# Shaping a minibinder against a Crp/Fnr family regulator

The target, a Crp/Fnr family transcriptional regulator from Mailhella: MLESGEAPRDMRERLGVCFPELGEQETERLAAATRLSSYAKGEWICVEGGGAAVTCWLLSGHVELLKGSMAGRNTVLHVVRPGHFLDLYGVFGGGVAFLSARALSLCTVLSMENRVFRALLGENMGLAQRVMRALAVRQRMFINKIAVSQGKISVRRRVAGWLLHKARVEKSLVLEEVITREVLAGLLGLSRESLSRQLSRFAQEGIIRLERRAIVLTDEEALRRCLMEE

The starting minibinder: GSLDDFDEESLEEAIEAAEEMLEHLDDAEEIDRIIARFRKRVKNGMQRSLLEVFKIFAEHVDNPEGRDFVREVLQEMLADFRRLRRLLR

Here is the predicted structure of the unmutated complex.
């Protein structure tokens, strides 16, 4: 009875779903260099400045990405949802984590050895395009965070933009809350009180409805107008 | 934090590099020279991150399909940098 064949076959099947761009041989190579890991809520997946020999792909759960952890105050840059990379800088070598990543819930993660993943980027145009697009999106997030940190985007616009983005991503006007208001406030560069106040104002204006574990967008056009007011 | 280090000079250097790369996508040697000049000016983590992005792009401009894709993505990134510049003025 051979157990090793079942483990590689399971990982090949996972990677085939996650990275359909890969051919059979490429999938086998990546599978041999990939591990599945679980992280409990609050657990650090990587810490800025620490060793980073893998590129991580989130299979389940939610992960917050943070910068500035060595200064004792972390800035939440992004909340990663399933089907996305955590920190892409390990892909480029150097072996040093650019960001800290912490589980916001129970998470499962594919950890792919950088040397193998990086080689596949040079060999497979489909994979390369996915990574280049992901990097461009990540740079946009950093740019927006810089603009927020310098006070160039109002609280109203930040909250409206997030609501519209989440609605687009989830393809729904009913937005289930999967992260805490504290994490969301941090993501938007707000105190929890400021976030709550702005959500209440949108609710009073009839733009949203606040429910127990959801935010319902009731006037999407009004939210879009908020993005243009500044 | 390294995000706090990304100043107006860094933004202008990012815009310049992206513009030069877009002008020379069909010239891999010039792309390499543009990246080398940008590397010499890196002083913060965001610039280092952008340098690595540019290096990945450079690896894919010799292939016509890759070149077209890099053009598209680089144009999007340039638009984002220019928007930030307008906001910071």
């Amino acid at each position: 009875m051979l157990e090793s064949g079942e483990a590689p076959r399971d990982m090949r099947e996972r990677l085939g779903v996650c990275f359909p761009e890969l051919g059979e041989q490429e999938t086998e190579r990546l599978a041999a260099a990939t591990r599945l890991s679980s992280y409990a809520k609050g657990e650090w997946i990587c810490v800025e400045g620490g060793g980073a020999a893998v590129t991580c792909w989130l299979l389940s759960g939610h992960v917050e990405l943070l910068k500035g952890s060595m200064a004792g105050r972390n800035t939440v840059l992004h909340v990663v949802r399933p089907g996305h990379f955590l920190d892409l800088y390990g892909v480029f070598g150097g072996g040093v984590a650019f960001l800290s990543a912490r589980a916001l819930s129970l998470c499962t993660v594919l950890s792919m050895e950088n040397r193998v993943f990086r080689a596949l980027l040079g060999e497979n145009m489909g994979l390369a395009q996915r990574v280049m697009r992901a990097l461009a999106v990540r740079q946009r997030m950093f740019i927006n965070k810089i603009a927020v940190s310098q006070g160039k985007i109002s609280v109203r616009r930040r909250v409206a933009g997030w609501l519209l983005h989440k609605a687009r991503v989830e393809k729904s006007l009913v937005l289930e809350e999967v992260i805490t208001r504290e994490v969301l406030a941090g993501l938007l560069g707000l105190s929890r009180e400021s976030l709550s106040r702005q959500l209440s104002r949108f609710a009073q204006e009839g733009i949203i409805r606040l429910e127990r574990r959801a935010i319902v967008l009731t006037d999407e056009e009004a939210l879009r107008r908020c993005l243009m007011e500044e | 934090g390294s995000l706090d280090d990304f100043d107006e000079e860094s933004l202008e250097e990012a815009i310049e590099a992206a513009e030069e790369m877009l002008e020379h996508l069909d010239d891999a040697e010039e792309i390499d020279r543009i990246i080398a000049r940008f590397r010499k000016r890196v002083k913060n983590g965001m610039q280092r991150s952008l340098l690595e992005v540019f290096k990945i792009f450079a690896e894919h401009v010799d292939n016509p399909e890759g070149r077209d894709f890099v053009r598209e993505v680089l144009q999007e990134m340039l638009a984002d940098f220019r928007r930030l510049r307008r906001l910071l003025r």

The site is mostly helical. Binder helices 3 and 4 cover nonpolar target residues such as F92, M132, F142 and I143, flanked by R118, R133 and R140, while the binder's N-terminal loop lies near the target's L77 and I146. All structures and outcomes here are computed, not measured. Mutations are always in the binder, and each variant is built on the running best and compared with it.

## Charged and aromatic patches

G1 grazes the target's G68, N63 rests on M125, and D80 forms a salt bridge with R140. What does G1P + N63S + D80Y do?

Predicted affinity falls sharply, and no reliable pose emerges. Losing the charge that pairs with R140 is a plausible cause, though the other mutations may contribute.

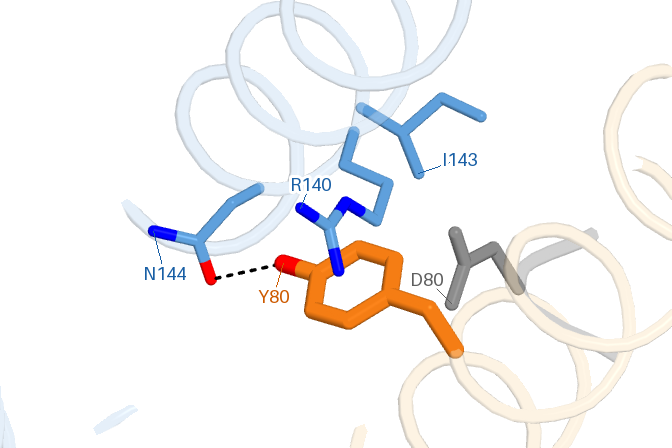
D80Y near target R140, I143 and N144, with the old side chain gray, the new one orange and target residues blue. These views use one predicted model apiece and draw its polar contacts as dashes; only those that persist from model to model count as bonds in the text.

E52 lies against the target's F92, and M77 against A136 and Q139. How does E52I + M77L fare?

Predicted affinity rises, making this the running best. I52 touches both Y89 and F92, while L77 keeps only Q139. Isoleucine's shape and nonpolar surface probably suit the aromatic pair better than a carboxylate, although neither mutation is tested alone.

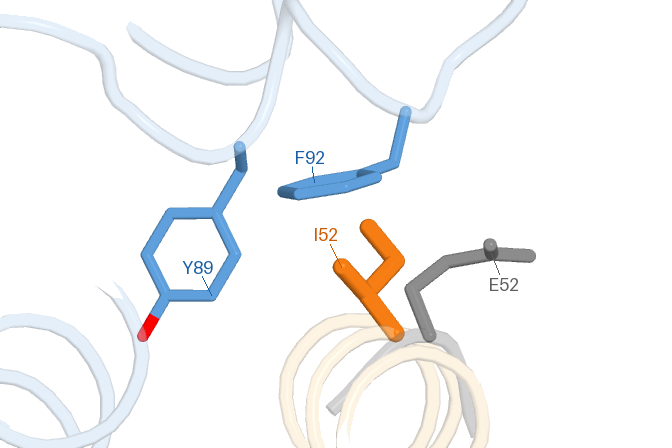
E52I beside target Y89 and F92.

## The N-terminal loop and the helical face

S2 contacts the target's S69, L50 skims Q139, and E65 touches M125 and hydrogen-bonds to Q129. What follows from S2E + L50P + E65D?

Predicted affinity holds steady, so the running best stays. E2 brushes K67, G68 and T75, P50 meets Q139, and the shorter D65 loses the hydrogen bond, which seems dispensable.

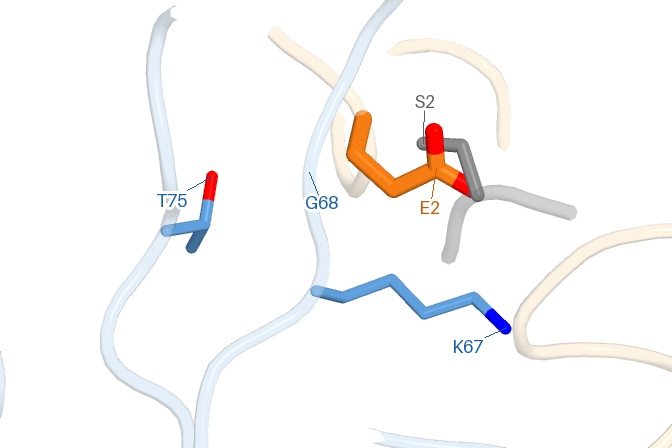
S2E near target K67, G68 and T75, with the old binder laid onto the new pose.

D5 grazes the target's M70, F69 covers Q129, M132 and R133, and F81 meets I143. Does D5E + F69L + F81L matter?

Predicted affinity hardly moves, and the variant is dropped. E5 reaches M70, L69 keeps Q129 and M132, and L81 keeps I143. Leucine apparently supplies enough nonpolar surface at both positions.

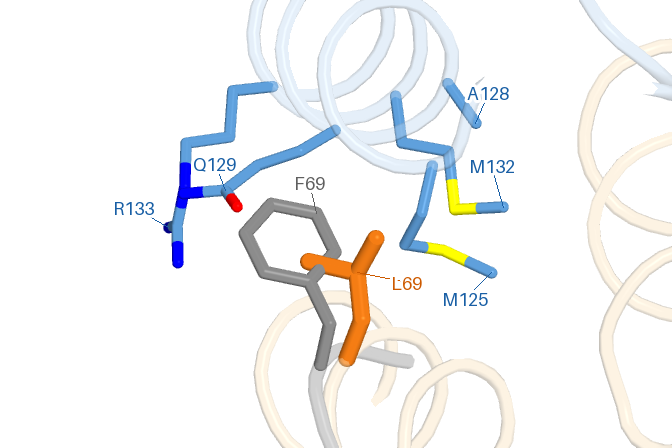
F69L among target M125, A128, Q129, M132 and R133.

G1 is just within reach of the target's K67, M46 spans F142, I143 and I146, and N63 touches M125. What about G1W + M46F + N63V?

The running best stays, with predicted affinity about level. W1 remains marginal, F46 keeps only I146, and V63 has no stable contact, suggesting that N63 contributes little.

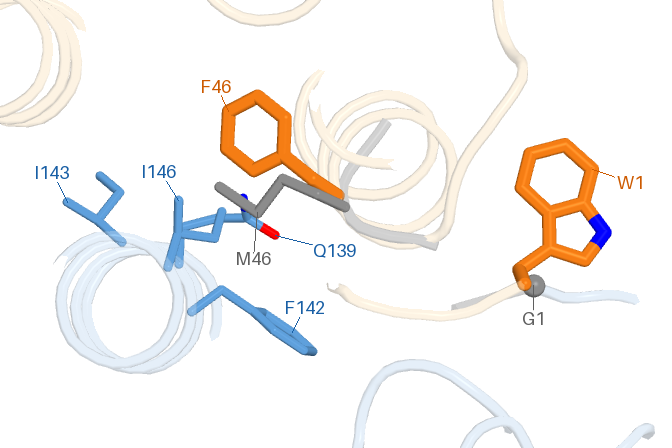
M46F and G1W, with target Q139, F142, I143 and I146.

D4 brushes the target's S69, L50 skims Q139, and R83 has no lasting partner. How does D4E + L50F + R83E compare?

Predicted affinity is similar, and nothing carries forward. F50 settles against Q139, E4 only grazes S69 and T75, and E83 finds no partner, which may explain why reversing that charge matters little.

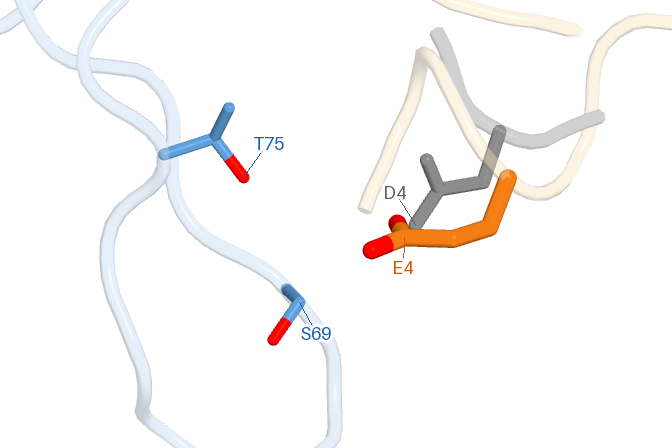
D4E near target S69 and T75.

## Along helix 4 and across to helix 3

F69 covers the target's Q129, M132 and R133, which V73 borders by lightly touching M132, R133 and A136. What does F69V + V73L bring?

No real change in predicted affinity results, so both are dropped. V69 gives up R133 while L73 presses against it and M132, so the larger residue may compensate for the smaller.

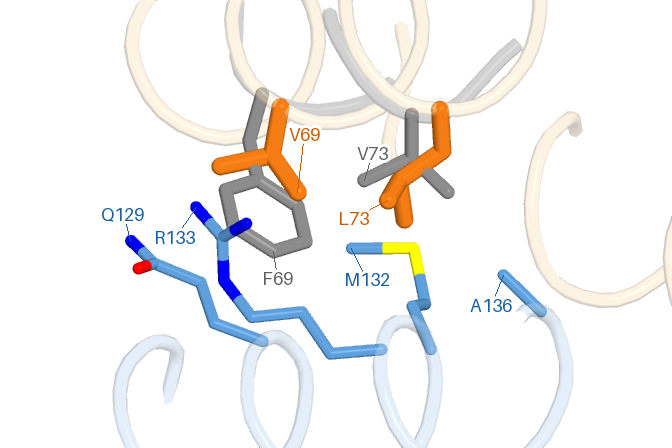
F69V and V73L beside target Q129, M132, R133 and A136.

E76 forms a salt bridge with the target's R133, and L88 meets Q150 and K152. What happens with E76K + L88F?

Predicted affinity stays about the same, and the variant is set aside. K76 has no steady contact, the binder's E72 also loses R133, and F88 keeps only Q150. These salt bridges may add little, as is common when water competes for charges.

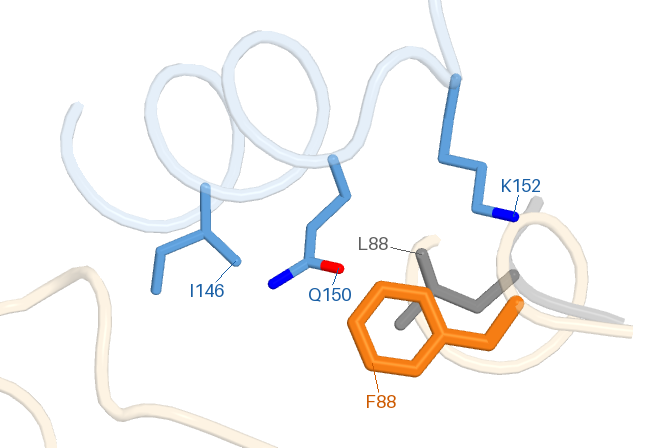
L88F near target I146, Q150 and K152.

L50 skims the target's Q139, I52 sits against Y89 and F92, and F69 covers Q129, M132 and R133. Where does L50Y + I52V + F69M lead?

Predicted affinity falls, and the running best stands. Y50 meets Q139, V52 retains both rings, and M69 trades R133 for M125. Valine may fill the space less fully, but the contacts single out no cause.

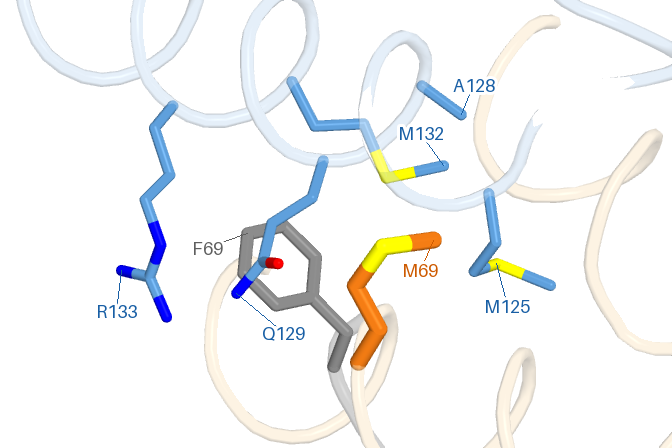
F69M among target M125, A128, Q129, M132 and R133.

I52 contacts the target's Y89 and F92, F57 rests on M132, and L87 grazes A147 and K152. What is the effect of I52L + F57M + L87F?

This variant is dropped because predicted affinity falls. L52 keeps both rings, M57 nearly loses M132, and F87 lies against A147, K152 and I153. Altered branching at 52 or the missing ring at 57 could loosen the fit.

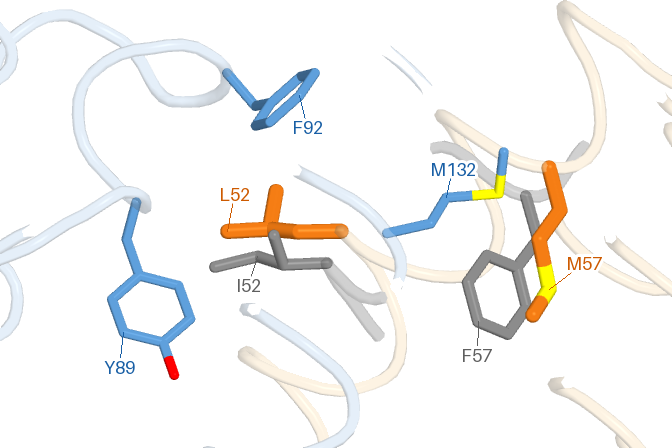
I52L and F57M beside target Y89, F92 and M132.

## Around the target's F142 and I143

E13 makes no stable target contact, M46 spans F142, I143 and I146, and S49 touches Y89, F98 and F142 while hydrogen-bonding to Q139. How does E13D + M46L + S49F do?

Predicted affinity is essentially unchanged, so none is kept. D13 stays clear, L46 makes a backbone hydrogen bond to Q139, and F49 contacts Y89, L135, R138, Q139 and F142. The binder's F57 and H60 lose M132, perhaps offsetting the gains.

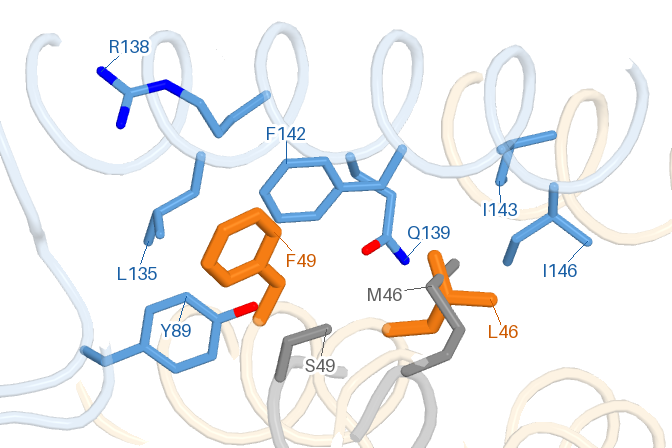
S49F and M46L among target Y89, L135, R138, Q139, F142, I143 and I146.

L84 rests on the target's I143 and A147, and L87 brushes A147 and K152. Does L84M + L87F shift anything?

Predicted affinity remains level, and the running best stays. M84 keeps the same partners, while F87 reaches A147, K152, I153 and R157 without evident benefit. Its tolerance here points toward I52L or F57M in the earlier fall.

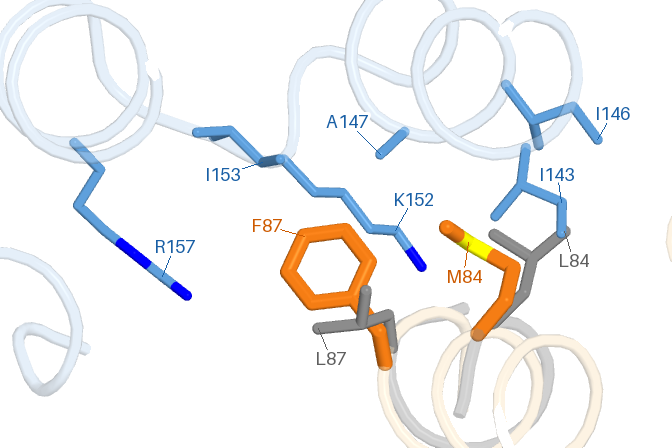
L87F and L84M near target I143, I146, A147, K152, I153 and R157.

F6 touches the target's I146, S49 meets Y89, F98 and F142 and hydrogen-bonds to Q139, and F69 covers Q129, M132 and R133. What comes of F6L + S49A + F69W?

Predicted affinity falls steeply, so the variant is discarded. L6 keeps I146, A49 loses the hydrogen bond, and W69 leaves M132 and R133 for M125 and G126, retaining Q129. Tryptophan may be too bulky, since smaller replacements all kept M132, but its role is not isolated.

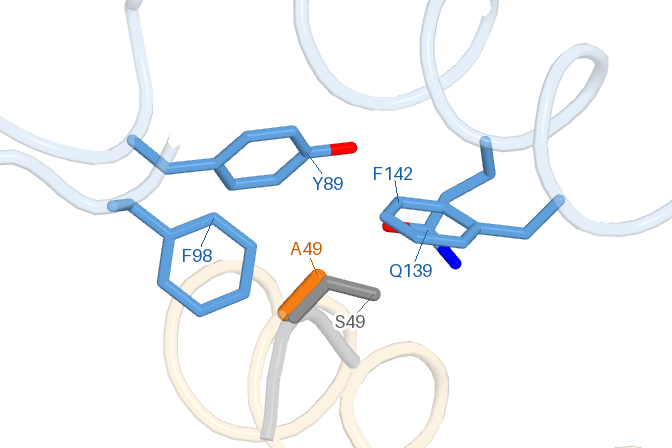
S49A beside target Y89, F98, Q139 and F142.

## Helix 3 and its neighbors

I56 lies against the target's F92, and F81 against I143. What does I56V + F81W change?

Predicted affinity barely differs, and neither is retained. V56 touches F92 and L135, while W81 still meets I143. Position 81 seems to accept nonpolar side chains of quite different sizes.

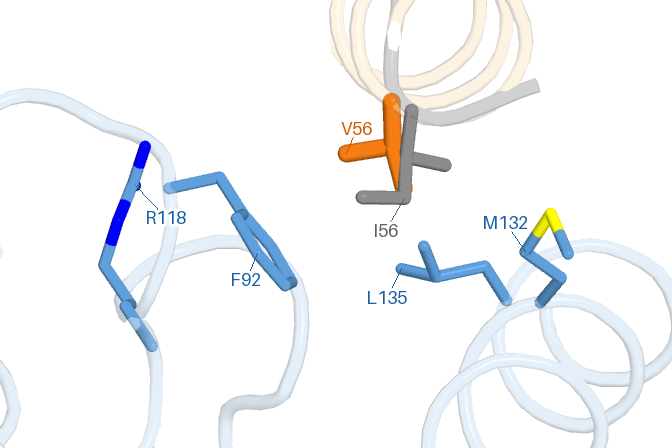
I56V among target F92, R118, M132 and L135.

M46 spans the target's F142, I143 and I146, E65 touches M125 and hydrogen-bonds to Q129, and F81 meets I143. How does M46S + E65Y + F81L turn out?

With predicted affinity about equal, the running best stays. S46 merely grazes I146, Y65 skims Q129, and L81 keeps I143. Despite its broad contacts, M46 appears replaceable.

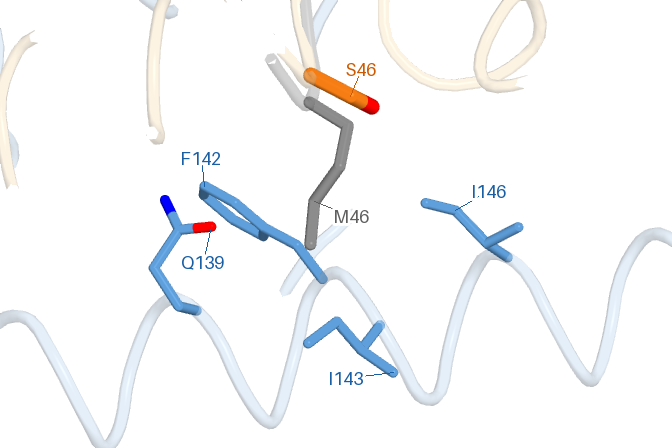
M46S near target Q139, F142, I143 and I146.

L3 contacts the target's L77 and F142, S49 meets Y89, F98 and F142 and hydrogen-bonds to Q139, and I56 touches F92. What results from L3F + S49Y + I56F?

Predicted affinity rises, and this becomes the running best. F3 adds I146, Y49 exchanges the hydrogen bond for contact with L135 and R138, and F56 extends to L121, A128, V131 and M132. The rings probably fill spare space along nonpolar surfaces. The earlier variant carrying F49 gained nothing, which hints at F56, but credit cannot be divided.

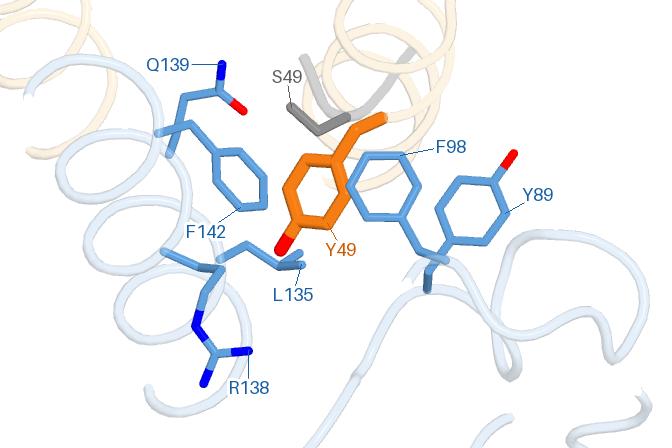
S49Y among target Y89, F98, L135, R138, Q139 and F142.

M46 now rests on the target's F142, and V53 on L135. What does M46L + V53I do?

Predicted affinity shows little change, so neither is kept. L46 adds I146 and I53 adds Q139, modest extensions that apparently contribute little.

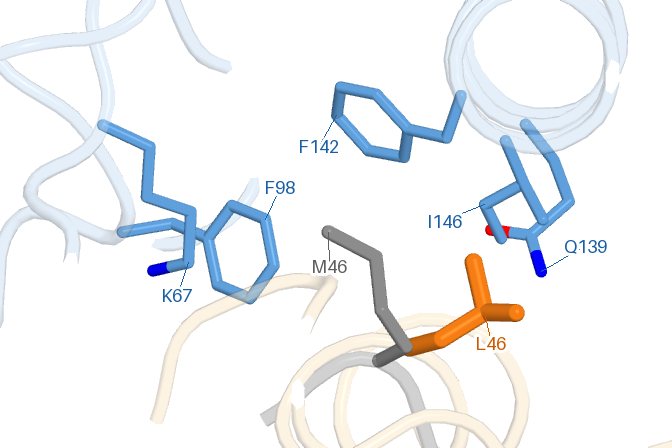
M46L near target K67, F98, Q139, F142 and I146.

## What this target wants

The overall best carries L3F + S49Y + E52I + I56F + M77L, with a confidently modelled interface and predicted affinity far above the start.

Its sequence: GSFDDFDEESLEEAIEAAEEMLEHLDDAEEIDRIIARFRKRVKNGMQRYLLIVFKFFAEHVDNPEGRDFVREVLQELLADFRRLRRLLR

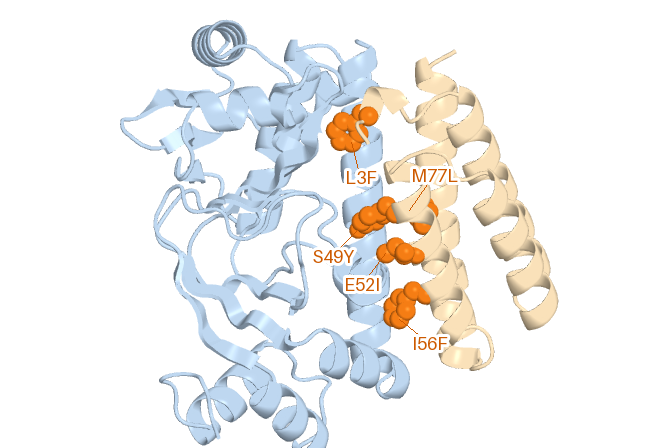
The final complex, with the target pale blue, the binder pale orange and side chains that differ from the start as orange spheres.

The predictions favor a largely nonpolar face centered on binder helix 3: isoleucine at 52 against the target's Y89 and F92, phenylalanine at 56 between F92 and M132, and tyrosine at 49 beside Y89, F98 and F142. The binder's F3 covers the target's L77, F142 and I146, and its F57 rests on M132. Along helix 4, they favor a nonpolar residue no larger than phenylalanine at 69, leucine at 77, nonpolar side chains at 81 and 84 over the target's I143, and aspartate at 80 opposite R140.

Binder positions 46, 63, 65 and 76 look permissive, and extra contacts alone do not guarantee higher predicted affinity. The predictions counsel against tyrosine at 80, tryptophan at 69, methionine at 57, and valine or leucine at 52, although each appears only alongside other mutations.